User: An aspartate on a helix of my target, a DUF2017 domain-containing protein, meets both aromatic and charged side chains of a minibinder.

Target: MAAIDARGDDVVLGLEDNERSLMLTVFTDLAALLAEEEDEDGRPDSENWEARLGLVERPRPQDPALLRLLPDVDPLDEERSQEFRRLTEFDLKQAKAHNVRIVLNGLAKGPSITLNHDEVLAWMKGLNDLRLVLSVRLGIDTEEAQEEKYARREELEESEELTLTLYDFLTWIQDRLTTTLLSDLPGDDE

Starting binder: MKIVRKIIRKAIRIFNLTEFEDPEDIYFFFDYLINFLKKHNSKAKGFSKEELYKEFYEIFKELIKK

What surrounds that aspartate?

Expert: Target D175 meets binder Y32, F36 and K39. Elsewhere, binder F15 rests against target M124, T178, L181 and L182, and binder D25 pairs with target K96. All structures and binding effects here are computed, not measured.

User: What does E24L+D25E do in the binder?

Expert: The predicted effect is neutral, so the starting sequence remains the working design. On helix 2, neither residue at position 24 makes a lasting contact. E25 preserves the negative charge and the salt bridge to target K96, though it lies near the like-charged target D129.

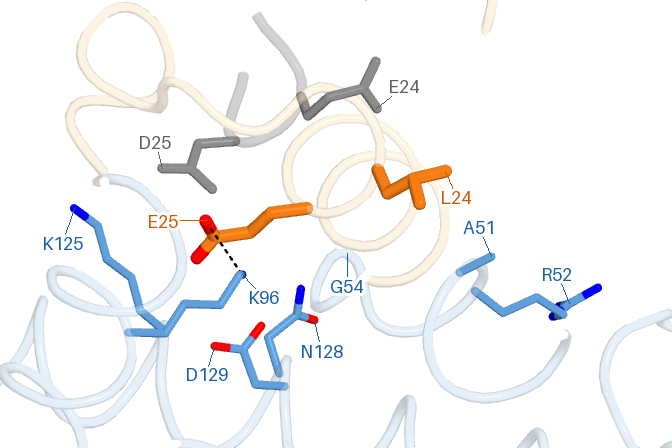
E24L+D25E near target K96 and D129, with old side chains gray, new ones orange and target residues blue. In every panel, a dashed line is a polar contact in that particular model; the text goes by what most predictions agree on, which may be fewer bonds.

User: And F29Y+N41Q?

Expert: It ranks lower and is dropped. Y29 keeps target M124 and adds target N128, while loop residue Q41 only grazes target D188. These contacts do not explain the decline.

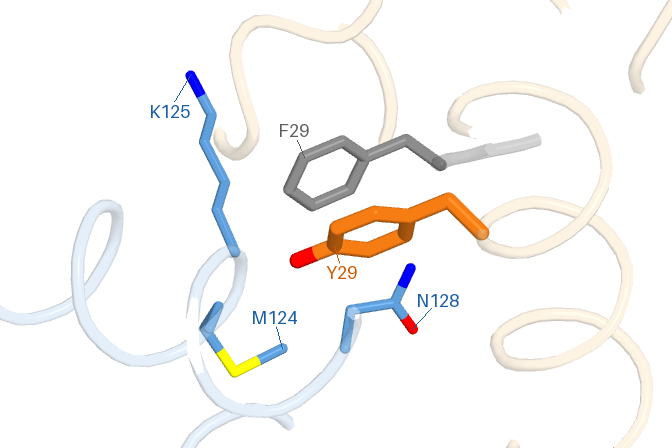
F29Y beside target M124, K125 and N128.

User: What about I14K+F29M?

Expert: This pair is predicted to stabilize the complex and becomes the working design. On helix 1, position 14 trades target H117 and L181 for target L182, while the flexible M29 meets target N128 instead of M124. The binder shifts, pairing its E21 with target K125. Neither mutation can be credited alone.

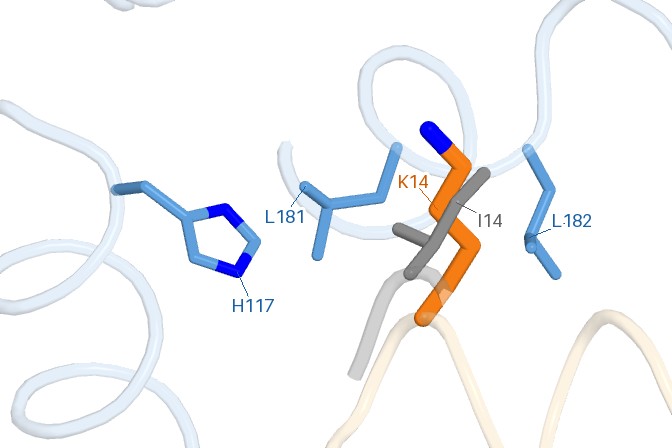
I14K with target H117, L181 and L182.

User: How does F15M+D22Y+Y27F fare?

Expert: The predicted effect is negative, so it is discarded. M15 only brushes the largely hydrophobic patch that F15 covers, Y22 forfeits a salt bridge to target K96, and F27 loses target P75. The binder moves, also separating its E21 from target K125. Any of these losses could contribute.

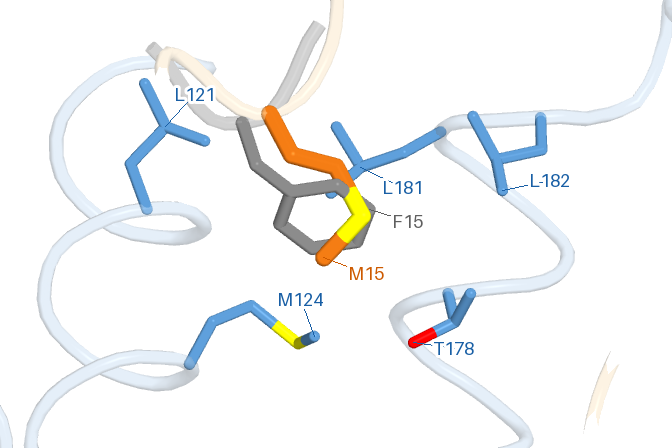
F15M among target L121, M124, T178 and L181.

User: E21M+E50N?

Expert: That design ranks lower and is set aside. Loop residue M21 cannot form glutamate's salt bridge to target K125 and merely skims target L92. Position 50, on helix 3, has no stable partner either way, making the lost charge pair the likelier cause.

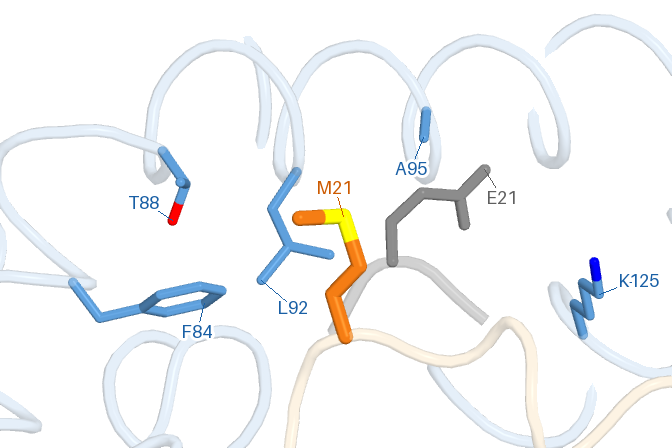
E21M near target L92 and K125.

User: What happens with F36L+L37W?

Expert: It is predicted to be severely damaging and is rejected. In the working design, F36 lies against target D175, T178 and T179, while L37 just reaches target L185. The mutant cannot be placed reliably, so lost aromatic packing and crowding by tryptophan are only possibilities.

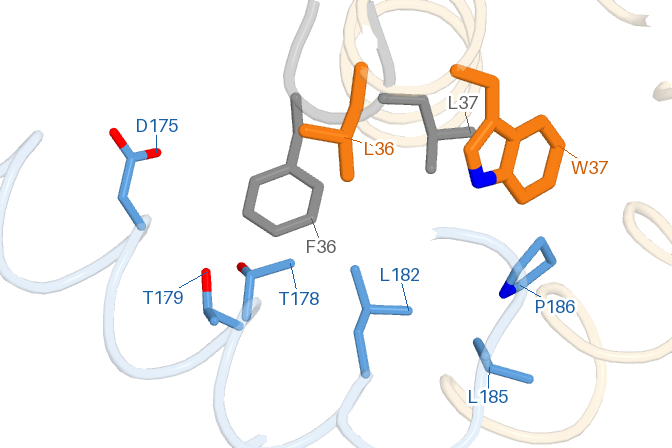
F36L+L37W with target D175, T178, T179 and L185.

User: And I3V+D25K?

Expert: It ranks far lower and is dropped too. Beforehand, I3 touches target P186 and D25 pairs with target K96; afterward, the binding geometry is uncertain. Lysine facing lysine plausibly repels, consistent with glutamate being tolerated here, but I3V may share the blame.

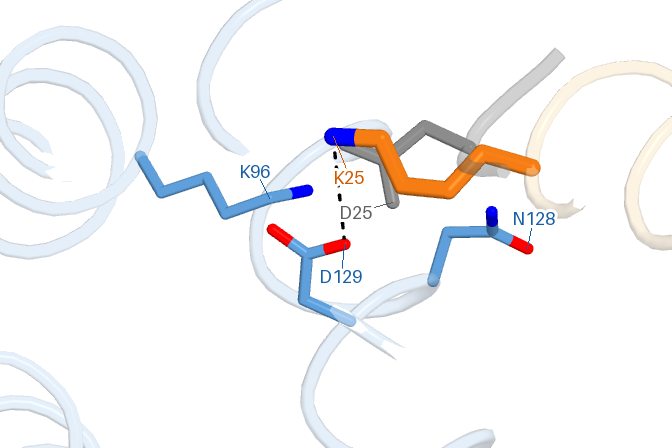
D25K near target K96, N128 and D129.

User: What does F20Y+K39R do?

Expert: The predicted effect is positive, and both mutations join the working design. Loop residue Y20 still leans on target K125, and R39 retains the salt bridge to target D175 despite the nearby positive target R131. A shift brings binder Y32 onto target M124 but breaks binder E21's salt bridge. The source of the gain is unclear.

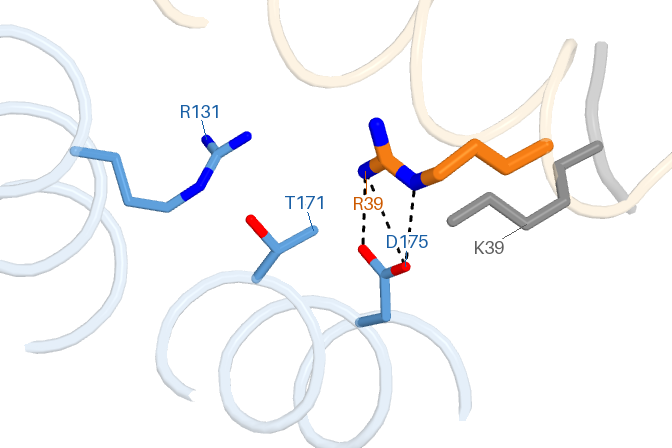
K39R beside target R131 and D175.

User: How about A11F+L33Q+R39S?

Expert: It is predicted to destabilize the complex greatly and is not kept. F11 adds target T178 to its contact with target L182, Q33 loses a faint touch on target T178, and S39 gives up the salt bridge to target D175. Binder H40 also leaves that aspartate. Lost charge pairing may matter, as may added bulk at position 11.

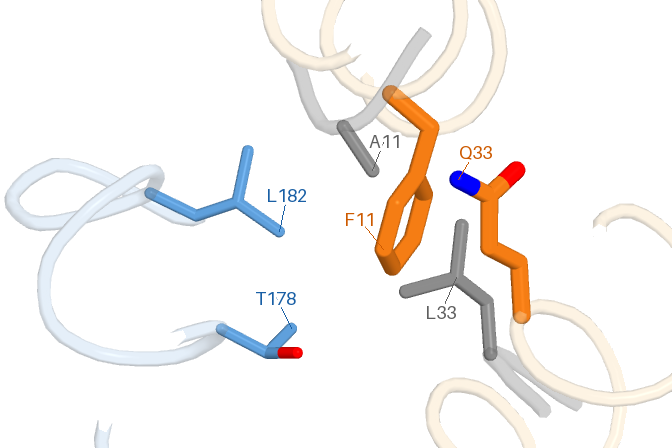
A11F+L33Q with target T178 and L182.

User: And F15L alone?

Expert: F15L is predicted to be advantageous and enters the working design. Leucine keeps target M124 and L181 while releasing target L121 and T178, and binder D22 settles against target L92. A compact, branched hydrophobic side chain may let the binder seat better.

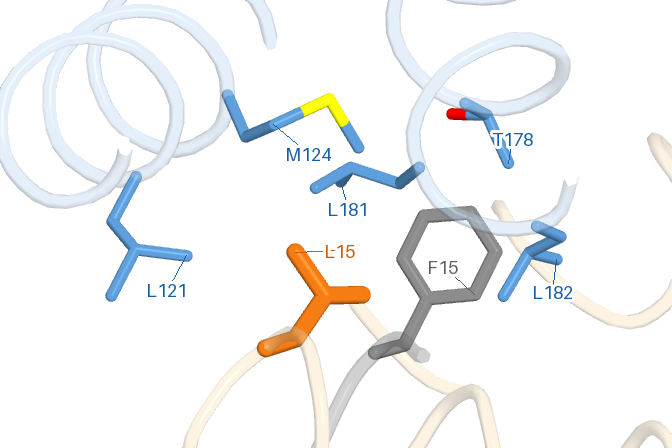
F15L among target L121, M124, T178 and L181.

User: R13Q+K61A?

Expert: The pair is predicted to be tolerated, leaving the working design unchanged. Neither position engages the target steadily before or after, which may explain why removing their charges matters little.

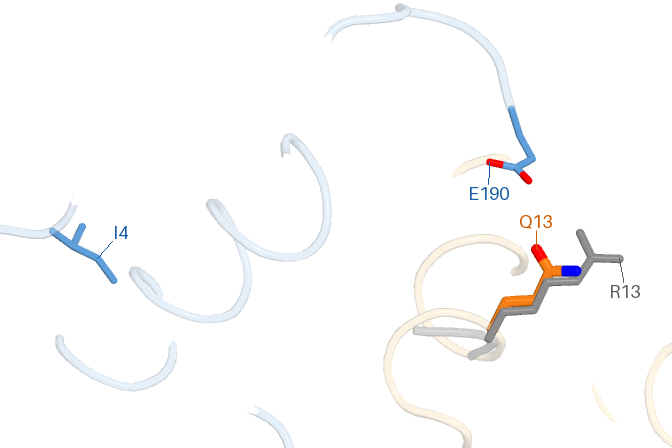
R13Q with target I4 and E190.

User: What about Y20F+H40R?

Expert: It is predicted to be damaging and is discarded. Either ring at position 20 rests on target K125. On helix 2, R40 loses histidine's hydrogen bond to target D175 and only grazes target T179 and D188. That change or the missing tyrosine hydroxyl could be responsible.

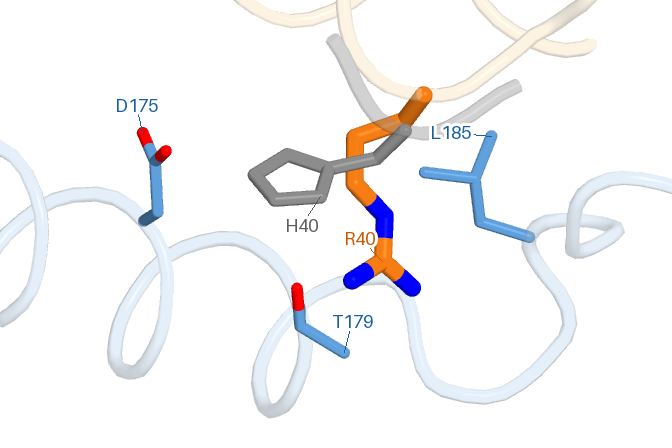
H40R near target D175 and T179.

User: And S42K?

Expert: It ranks about level, so the working design stands. This loop position finds no lasting target partner as serine or lysine.

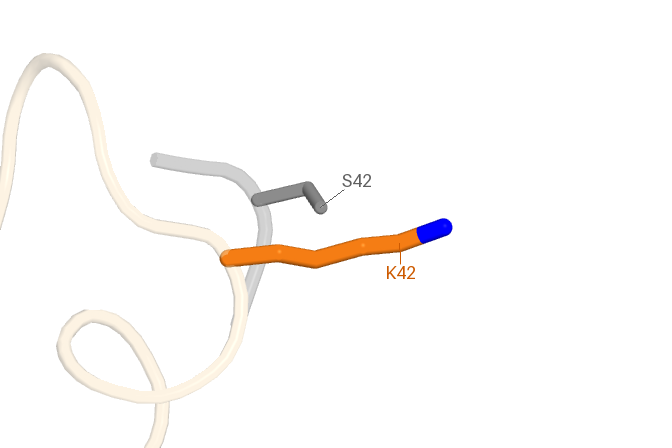
S42K, with no target residue close enough to draw.

User: How does A11T+N16D+K45R compare?

Expert: The predicted effect is neutral, and it is not adopted. T11 keeps target L182, D16 loosens its contact with target L121, and position 45 stays unengaged. Binder D22 gains a salt bridge to target K96 while binder H40 loses its hydrogen bond to target D175, so the changes may cancel.

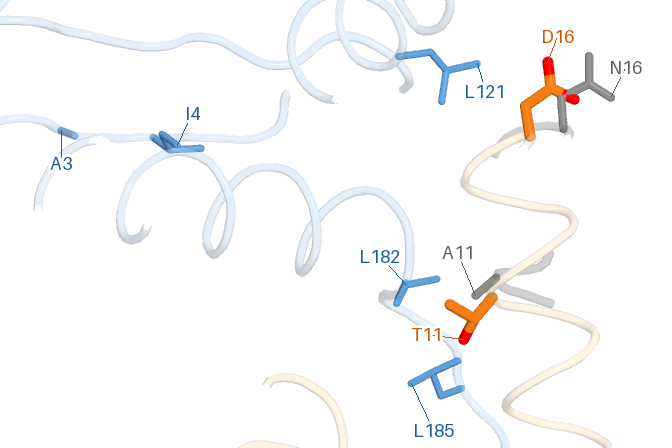
A11T+N16D with target L121 and L182.

User: I7V+P23M+Y53A?

Expert: These are predicted to be tolerated but are not carried forward. V7 exchanges packing against target L185 for a light touch on target L182, and A53 loses a marginal contact with target L66. Position 23 has no steady partner either way.

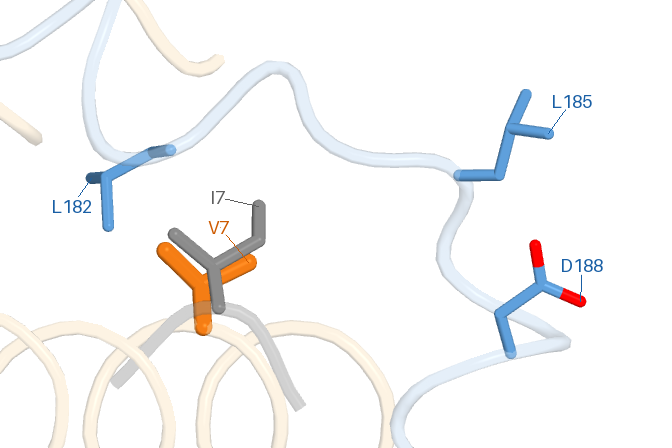
I7V near target L182 and L185.

User: What does E19D+E24K+H40R do?

Expert: It ranks higher and becomes the working design. Previously unengaged, position 19 now forms a salt bridge and a backbone hydrogen bond with target K125. K24 swaps glutamate's pairing with target R58 for one with target D72, lies against target P71 and V73, and hydrogen-bonds to that proline's backbone. Position 40 moves its hydrogen bond from target D175 to T179 as the binder shifts. H40R also appears in a lower-ranking design, so the contacts at 19 and 24 are attractive explanations, though neither is isolated.

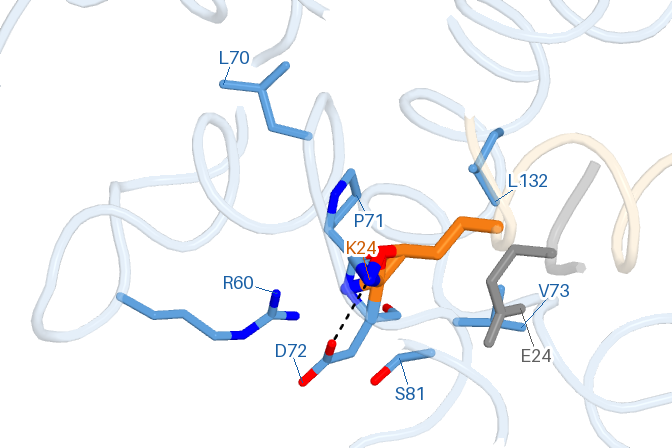
E24K beside target P71, D72 and V73.

User: Which design is best overall?

Expert: This last one, carrying I14K+F15L+E19D+F20Y+E24K+F29M+K39R+H40R. It ranks far higher than the start, and its interface is predicted with confidence.

Final binder: MKIVRKIIRKAIRKLNLTDYEDPKDIYFMFDYLINFLKRRNSKAKGFSKEELYKEFYEIFKELIKK

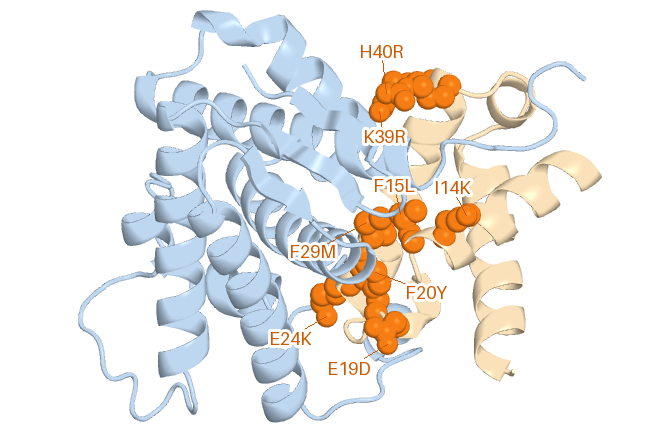
The final complex, with the target pale blue, the binder pale orange and side chains that differ from the start as orange spheres.

User: So what does this target want from a binder?

Expert: The predictions favor hydrophobic packing bordered by matched charges. Leucine at binder position 15 suits target M124, L181 and L182, and is the only gain traced to a single mutation. On helix 2, aromatic F28, Y32 and F36 cover target L132 and the stretch from target Q174 to T179, although positions 28 and 32 are never varied. Binder helix 3 also gathers around target F84 in the final model.

Favored designs place acids at binder 19 and 21 for target K125, and at binder 22 and 25 for target K96. They offer binder K24 to target D72 and binder R39 to target D175, with an aromatic ring at binder 20 against target K125.

The predictions argue most strongly against combinations that reverse the charge at binder 25, replace binder F36 while enlarging its neighbor, or remove the positive charge at binder 39 while making 11 bulky and 33 polar.